# Designing a minibinder against a DUF86 domain protein

A glycine, the one residue with no side chain, lies in a surface helix of a bacterial DUF86 domain-containing protein, flanked by greasy and charged neighbors. This protein is the target, and the binder is an 86-residue helical miniprotein.

Target sequence: MVEADVLRRRIDALLDYLNRLEPFGAVDRTKFIAERDVHHLAERYLHLATESALDIANQLIADAGLEAPNTYRDAFAILTKHGVLDEELGKRLQLWAGMRNILVRLYLDIDHGITWDTIRNDLGDLRRLAEIAAAKL

Starting binder: REELARTVRSILENYEPQEAAWILLYMARRIAGFSEIRKNLALISLFLEFIDVLEEYLENGGEIDEEIVERLVDIMERIIEERRRR

Here is the predicted structure of the unmutated complex.
Amino acid sequence: MVEADVLRRRIDALLDYLNRLEPFGAVDRTKFIAERDVHHLAERYLHLATESALDIANQLIADAGLEAPNTYRDAFAILTKHGVLDEELGKRLQLWAGMRNILVRLYLDIDHGITWDTIRNDLGDLRRLAEIAAAKL
Amino acid sequence: REELARTVRSILENYEPQEAAWILLYMARRIAGFSEIRKNLALISLFLEFIDVLEEYLENGGEIDEEIVERLVDIMERIIEERRRR
Repeated sequence: MVEADVLRRRIDALLDYLNRLEPFGAVDRTKFIAERDVHHLAERYLHLATESALDIANQLIADAGLEAPNTYRDAFAILTKHGVLDEELGKRLQLWAGMRNILVRLYLDIDHGITWDTIRNDLGDLRRLAEIAAAKL
Repeated sequence: REELARTVRSILENYEPQEAAWILLYMARRIAGFSEIRKNLALISLFLEFIDVLEEYLENGGEIDEEIVERLVDIMERIIEERRRR
């Protein structure tokens, strides 16, 4: 009951950040890159979505009694190893987390075209994670 | 190969460890083509290997040795080869 409430709130947060991100993909690519406030806000939501996804993954590991992760992206690897995530989704989420982690350590803006491409094409992986987690409720 | 190794070594020597890691990751992304990585499990796997090496470098306090240089260069060459196959 308490653990289900926590997981539900984590899923809701991830979905909220994804919903806030989707309109940025409708912005013209060149305009998105050129407008500092726009791409900075989008990057903030991507960071928050990534953190929410990691929180969900760690919760799923703990609820299933699986081995504890050693690093920030081990959580997705563990879920893939145990069949909670298929190989393709698991590898994409691991790559997502790895790239975002190095970016956060640097406090530097990334190539904003990549941010726009991610929003248009890659949010589905995070939505699939949310769906998998919701099925465990 | 030799020119890539010299570039990798120069980046590791002339930047703070976290900056060097980001620069090297950014270089690898440009080599692979930014939009192509997510479409190709082989490229994803190579990038996960590259990130593993960068994280080891950072965890070890940014110590530079030829093993790190060789591992990064090897993976970058494999990324180049994988891109050519398409």

All structures here are computed, and every effect reflects how a prediction model rates the interface, with nothing measured. Each design adds substitutions to the best binder so far, called the incumbent. At first this is the starting binder, which has no reliable predicted placement on the target.

## L41D/L48R

What happens when two leucines in the binder's third helix become charged? Neither has a known partner, since the starting binder is unplaced.

The design ranks worse and is set aside. It also fails to dock convincingly, so no contact explains the difference.

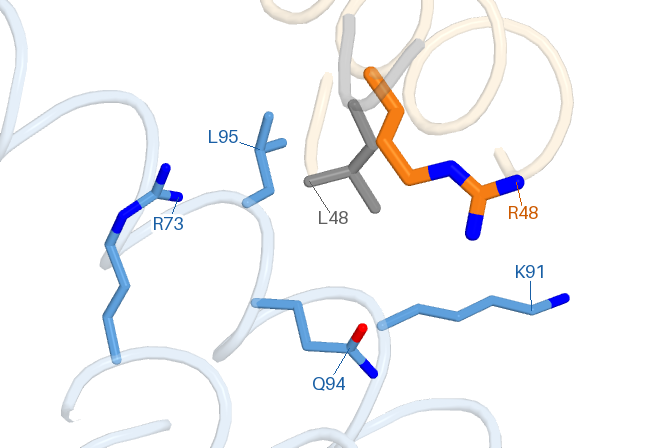
L48R is shown near target Arg73, Lys91, Gln94 and Leu95, with the old side chain in gray, the new one in orange and target residues in blue. These views use one predicted model apiece and draw its polar contacts as dashes; the text follows the consensus of the predictions, so the two can differ.

## R38H/L41I

How does the binder respond to histidine at loop position 38 and isoleucine at 41? The outgoing arginine and leucine have no assignable contacts.

The result is inferior by the score, and the incumbent stays. Placement remains uncertain, leaving the cause unknown.

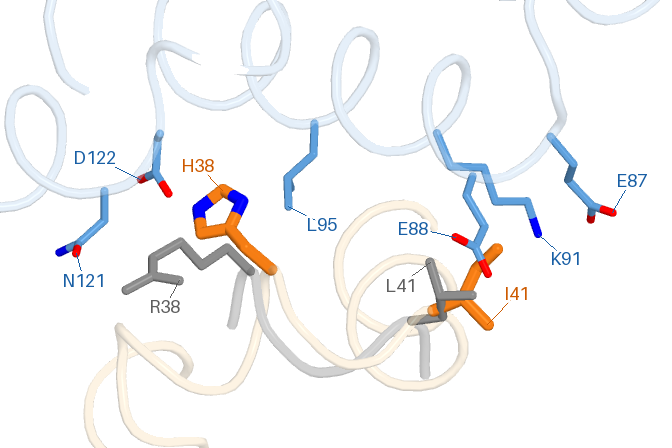
R38H/L41I is shown with target Glu88, Lys91, Leu95, Asn121 and Asp122.

## I44V/L48G/E55D

What comes of shortening three side chains along the binder's third helix? Ile44, Leu48 and Glu55 have no established partners.

The combination is predicted to be harmful and is dropped. Glycine tends to weaken helices, but without a dependable pose that explanation is only a guess.

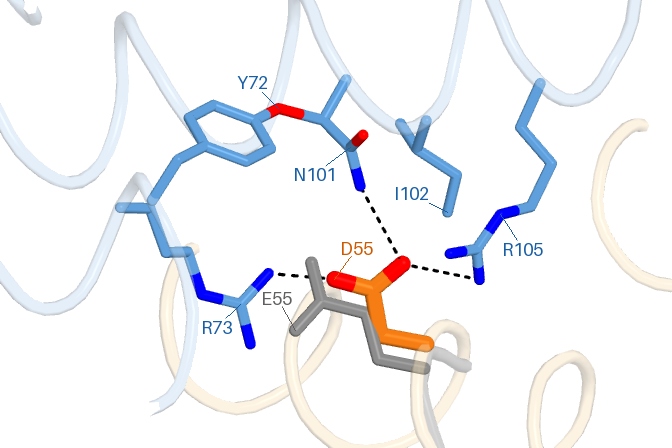
E55D is shown beside target Arg73, Asn101, Ile102 and Arg105.

## I44T/I51Q

What if two isoleucines on that helix turn polar? Their contacts, too, are undefined.

This design ranks below the starting binder, which remains the incumbent. Losing hydrophobic surface may matter, though there is still no trustworthy complex to inspect.

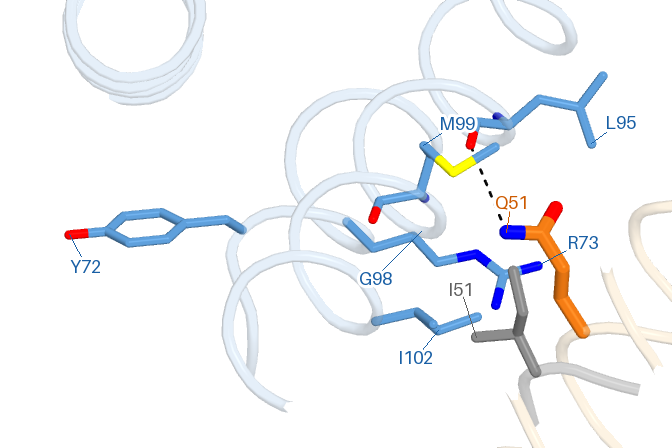
I51Q is shown with target Leu95, Gly98, Met99 and Ile102.

## S35D/L41D

What do aspartates do in place of the binder's loop residue Ser35 and helical Leu41? Neither old residue has a known partner.

The modelled interface improves, and this design becomes the incumbent. A pose now emerges in which binder Asp41 rests against target Lys91 and forms a salt bridge with it, while Asp35 grazes target Asn121. An acid plausibly suits this lysine better than leucine does. However, L41D also appeared in the lower-ranked design with L48R, so it is not sufficient in every setting.

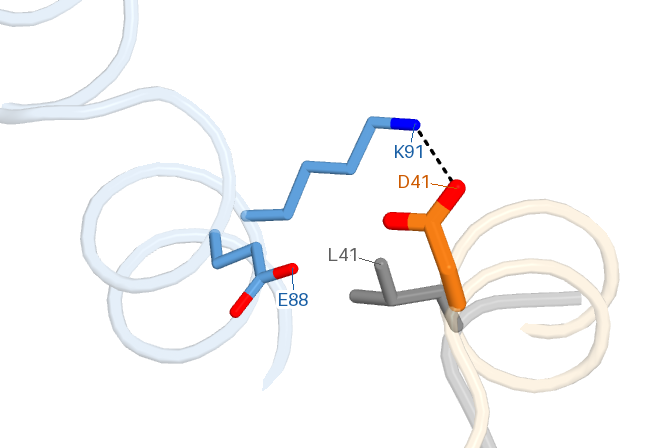
L41D is shown with target Glu88 and Lys91.

## E19M/D41S/D52N

What is the effect of neutralizing three binder acids? Glu19 brushes target Leu106, Asp41 pairs with target Lys91, and Asp52 pairs with target Arg73.

The set is predicted to be harmless, ranking about level, and the incumbent is retained. Met19 packs against Leu106, Ser41 keeps only a faint contact with Lys91, and Asn52 hydrogen-bonds to Arg73. The added packing may offset the missing salt bridges, or those bridges may contribute little.

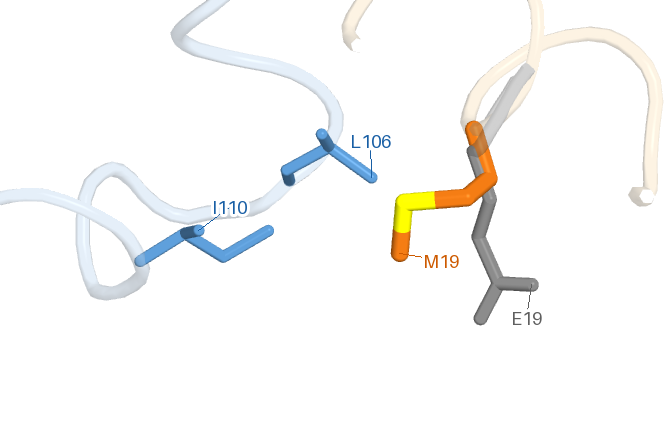
E19M is shown with target Leu106 and Ile110.

## Y26S/F34H

How does the binder fare with smaller, more polar residues replacing two aromatics? Tyr26 in its second helix hydrogen-bonds to target Asp111 and lies against Asp111 and Ile114. Phe34, in the loop, also rests on Ile114.

The design is superior by the score, so both substitutions are carried forward. Ser26 only skims target Leu103, and His34 sits against target Asp117. Elsewhere, binder Trp22 leaves Asp111 and gains a hydrogen bond to the Leu103 backbone, Arg29 forms a salt bridge with Asp117, and Asp41 stops packing on Lys91. Removing bulk may let the second helix settle differently, although neither substitution can be credited alone.

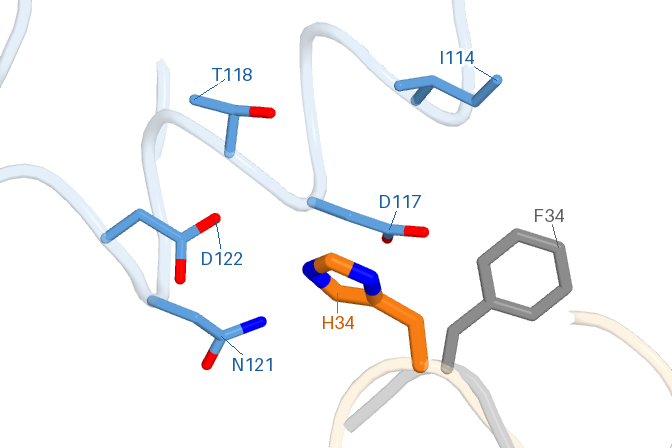
F34H is shown with target Ile114, Asp117, Thr118 and Asn121.

## R30Y/I44V/E67D

What follows from trimming one interface residue while changing two others? Binder Ile44 packs against target Lys91, Arg92 and Leu95, whereas Arg30 and Glu67 have no lasting target contacts.

The modelled interface deteriorates, and the design is discarded. Val44 keeps Lys91 and Leu95 but no longer reaches Arg92, and Tyr30 and Asp67 find no partners. Binder Gln18 gains a hydrogen bond to the target's Ile102 backbone and Trp22 gains packing on Leu106, but Arg29 loses its salt bridge to Asp117. That loss may contribute, but the responsible substitution is unclear.

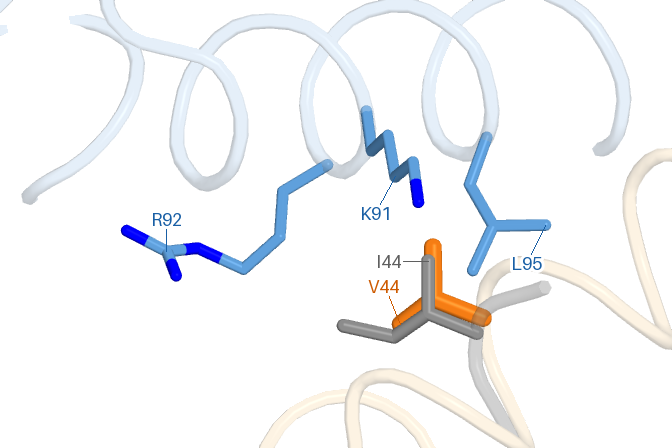
I44V is shown with target Lys91, Arg92 and Leu95.

## E19K/I44V/L58K

How does the same valine behave alongside two new lysines? Binder Glu19 now lies against target Leu108, Ile44 touches Lys91, Arg92 and Leu95, and Leu58 makes no consistent contact.

These substitutions are predicted to stabilize the complex, and all three enter the incumbent. Lys19 forms a salt bridge with target Asp109, Lys58 lightly meets Asn101 and Ile102, and Val44 again loses Arg92. Binder Glu55 trades its salt bridge with Arg73 for packing on Ile102, and Gln18 slips off Arg105.

Reversing the charge at 19 is a plausible source of the gain, because the target loop it faces is acidic. Valine at 44 appears in both better and worse designs, suggesting that its companions matter more.

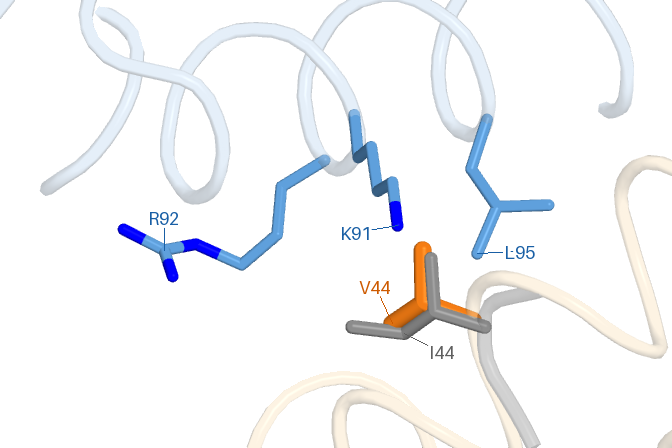
I44V is shown among target Lys91, Arg92 and Leu95.

## K39L/N40S

Does it matter what occupies binder loop positions 39 and 40? Neither Lys39 nor Asn40 touches the target consistently.

The design ranks better and takes over as incumbent. The backbone of Leu39 hydrogen-bonds to target Arg92, and Ser40 just reaches the same arginine. Binder Arg38 now packs on Arg92 and Asp41 forms a salt bridge with it, though Asp41 also nears the like-charged Glu88. In exchange, His34 leaves target Asp117, Asp35 loses a hydrogen bond to Asn121, and Arg38 stops packing on Asn121.

The loop appears to regroup around Arg92, perhaps because removing a lysine eases its approach to a positive residue.

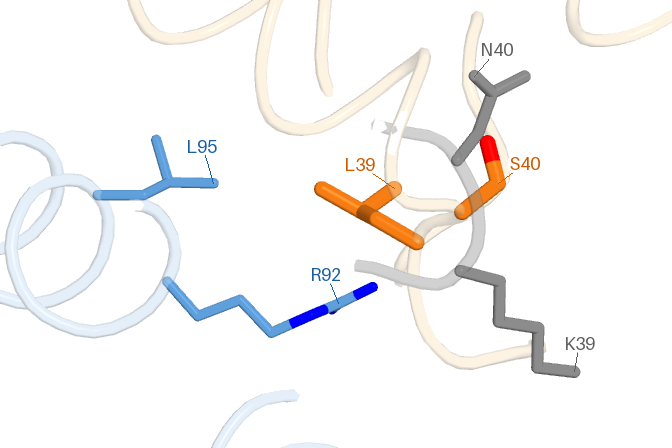
K39L/N40S is shown with target Arg92 and Leu95.

## M27R/R29M/F47L

What results from exchanging a methionine and an arginine while shrinking a phenylalanine? Binder Met27 has no regular partner. Arg29 lies along target Met99, Ile114 and Asp117, forming a salt bridge with the last, and Phe47 covers Leu95 and Met99.

The trio is predicted to destabilize the complex and is not kept. Met29 retains only Met99, Leu47 retains only Leu95, and Arg27 touches nothing steadily. Despite some new contacts at binder Gln18 and Trp22, the tryptophan loses its bond to the Leu103 backbone and Arg38 loses its bridge to Asp122. Thinner coverage of the hydrophobic patch, along with the missing polar links, probably explains the decline.

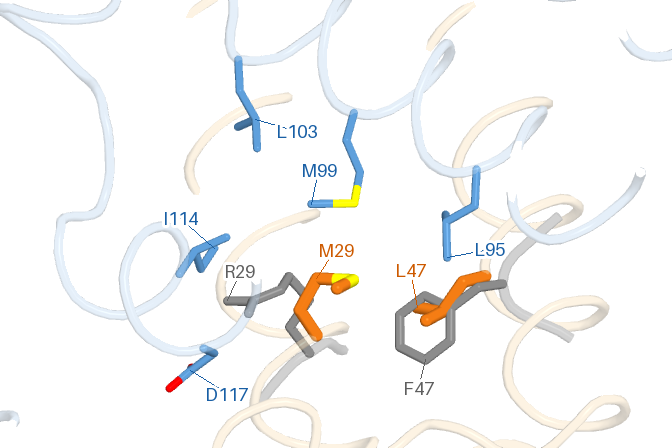
R29M/F47L is shown with target Leu95, Met99, Leu103, Ile114 and Asp117.

## I51M/D52Y

How do methionine and tyrosine fare in the middle of the third helix? Binder Ile51 sits over the target's helical glycine, Gly98, and touches Met99 and Ile102. Asp52 forms a salt bridge with target Arg73.

The design ranks far worse, so the incumbent stands. The binder no longer has a credible pose. Isoleucine may fit the shallow hollow at the glycine better than the longer methionine does. Since asparagine at 52 was tolerated in an earlier combination, any harm from tyrosine may owe more to bulk than to lost charge.

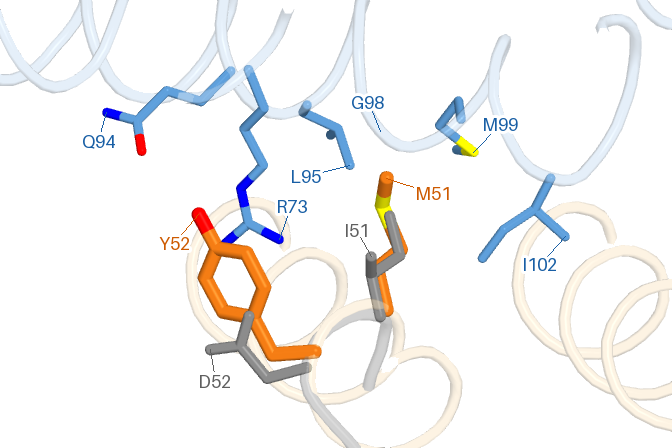
I51M/D52Y is overlaid on the incumbent's pose, with target Arg73, Gly98, Met99 and Ile102.

## E2S/T7E/M27R

What do substitutions away from the contact surface do? Glu2 and Thr7 in the binder's first helix and Met27 in its second all lack steady target contacts.

Together they are predicted to be helpful, giving a new incumbent. None of the replacements contacts the target steadily either, but binder Trp22 gains packing on target Leu106, and Arg30 gains a salt bridge with Asp111. The effect seems indirect, and the contacts do not reveal its origin. M27R was also part of a lower-ranked design, so it earns no individual credit.

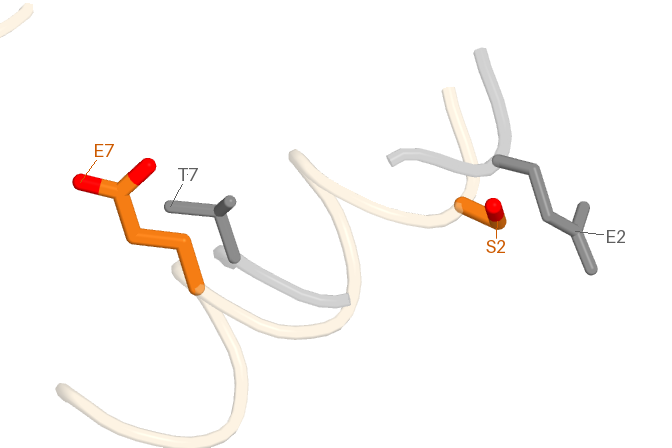
E2S/T7E is shown, with no target residue close enough to be drawn.

## R38Q/L39V/D41E

How sensitive is the region facing target Arg92? Binder Arg38 lies against it despite their shared charge, forms salt bridges with Asp122 and Asp125, and hydrogen-bonds to the Asn121 backbone. Leu39 bonds to Arg92 through its backbone, while Asp41 pairs with Arg92 and rests on Glu88.

This design is inferior by the score and is left behind. Gln38 hydrogen-bonds to Arg92 and Asp122 but cannot form salt bridges. Val39 only grazes Arg92, and Glu41 has no stable partner. Binder Trp22 also loses its bond to the Asp109 backbone. The lost charge pairs likely outweigh the relief from like-charge repulsion.

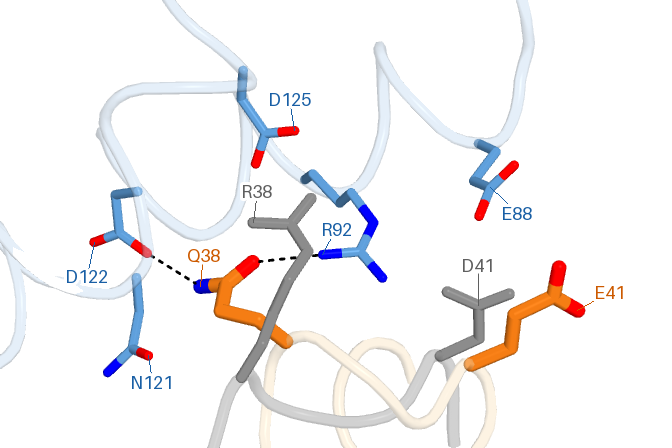
R38Q/D41E is shown with target Glu88, Arg92, Asn121, Asp122 and Asp125.

## I37V/I51W

What if one binder isoleucine shrinks and another grows? Ile37 in the loop scarcely reaches target Asn121, while Ile51 packs on Gly98, Met99 and Ile102.

The modelled interface deteriorates sharply, and the incumbent is unchanged. No reliable placement survives. Tryptophan is the likelier cause, as its large ring could hold the helices apart at Gly98. Every design replacing Ile51, whether with glutamine, methionine or tryptophan, ranks lower, although each carries another substitution.

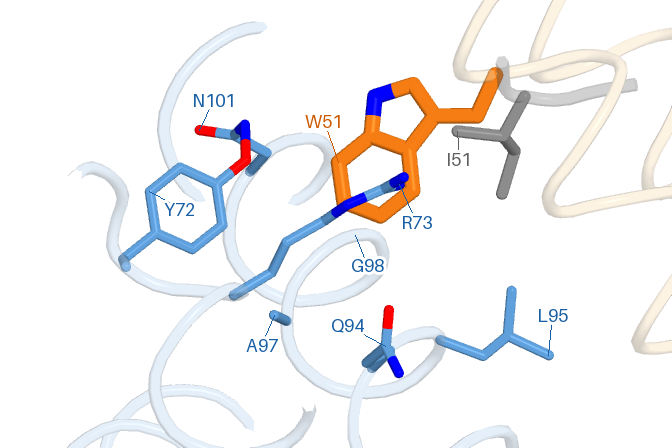
I51W is shown with target Arg73, Gln94, Leu95, Gly98 and Asn101.

## K19L/R38Q

What happens when the binder gives up two positive charges? Lys19 packs on target Leu106 and pairs with Asp109, while Arg38 pairs with Asp122 and Asp125.

The pair is predicted to be strongly harmful and is rejected. Leu19 has no persistent contact. Gln38 still touches Arg92 and the Asn121 backbone, but the salt bridges are gone. Binder Trp22 also loses its hydrogen bonds to the backbones of Leu103 and Asp109. The drop exceeds that of the other R38Q design, suggesting that Lys19 helps hold the tryptophan's region in place.

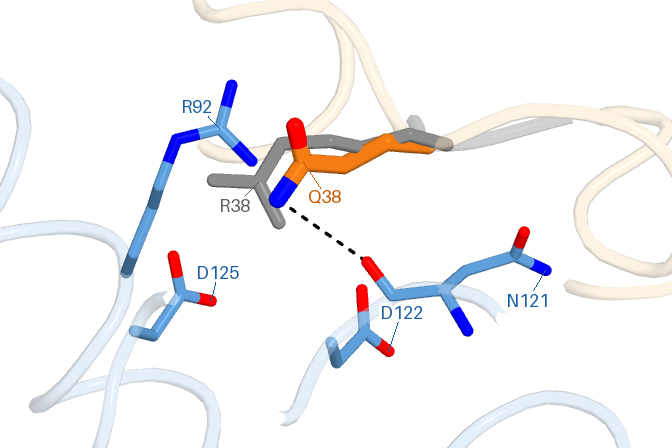
R38Q is shown with target Arg92, Asn121, Asp122 and Asp125.

## E36D/L48Y/L54D

How does the binder respond to a shorter loop acid and two replaced leucines? Glu36 brushes target Asn121, Leu48 packs on Lys91, Gln94 and Leu95, and Leu54 rests on Ile102.

The design ranks far below the incumbent and is not adopted. Its pose becomes uncertain. Aspartate at 54 would put a charge against a hydrophobic side chain, and tyrosine may be a poor fit at 48, where designs with arginine or glycine also ranked worse. Either could be responsible.

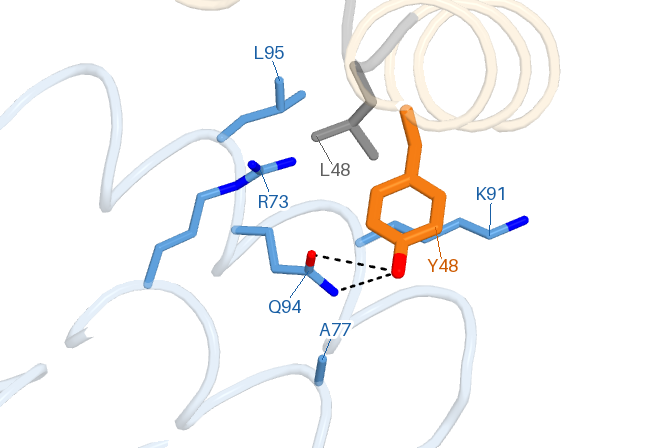
L48Y is shown with target Arg73, Ala77, Lys91, Gln94 and Leu95.

## The final design

The best design is the incumbent established by E2S/T7E/M27R, which also carries S35D/L41D, Y26S/F34H, E19K/I44V/L58K and K39L/N40S. It ranks far better than the starting binder and has a confident predicted interface.

Final binder: RSELAREVRSILENYEPQKAAWILLSRARRIAGHDEIRLSDALVSLFLEFIDVLEEYKENGGEIDEEIVERLVDIMERIIEERRRR

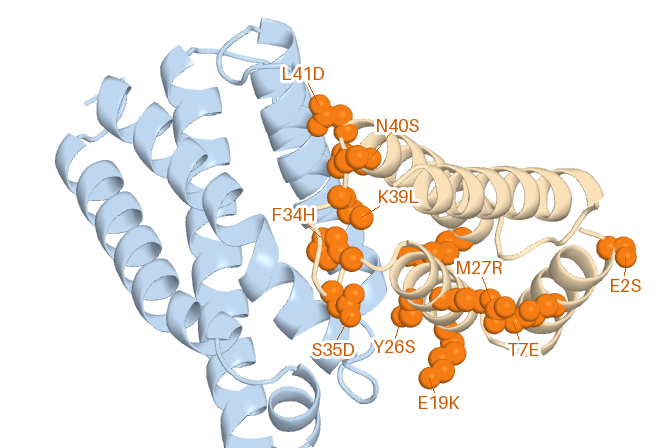
The final complex is shown with the target in pale blue, the binder in pale orange and side chains that differ from the start as orange spheres.

## What the target wants from a binder

The predictions favor a closely fitted hydrophobic center over target Leu95, Gly98, Met99, Ile102 and Leu103. The binder supplies isoleucine at 51, over the glycine, surrounded by Leu25, Val44, Phe47, Leu48 and Leu54. Beside this center, binder Trp22 packs on Leu103 and Leu106 and hydrogen-bonds to the target backbone, while Gln18 bonds to the backbone of Ile102 and Arg29 lies along Met99 and Ile114.

Around the rim, the predictions favor complementary charges. Binder Lys19 meets target Asp109, Arg30 meets Asp111, and Arg38 meets Asp122 and Asp125. Target Arg92 takes binder Asp41 and the backbone of position 39, while target Arg73 takes Asp52. Those two acids may be less critical, as an earlier design neutralized both at no net cost.

Because substitutions were always tested in groups, the warnings are inferences. The predictions argue against longer or bulkier residues at binder position 51, tyrosine at 48 or 52, charge within the hydrophobic center, reduced packing at 29 and 47, and removal of the positive charges at 19 and 38.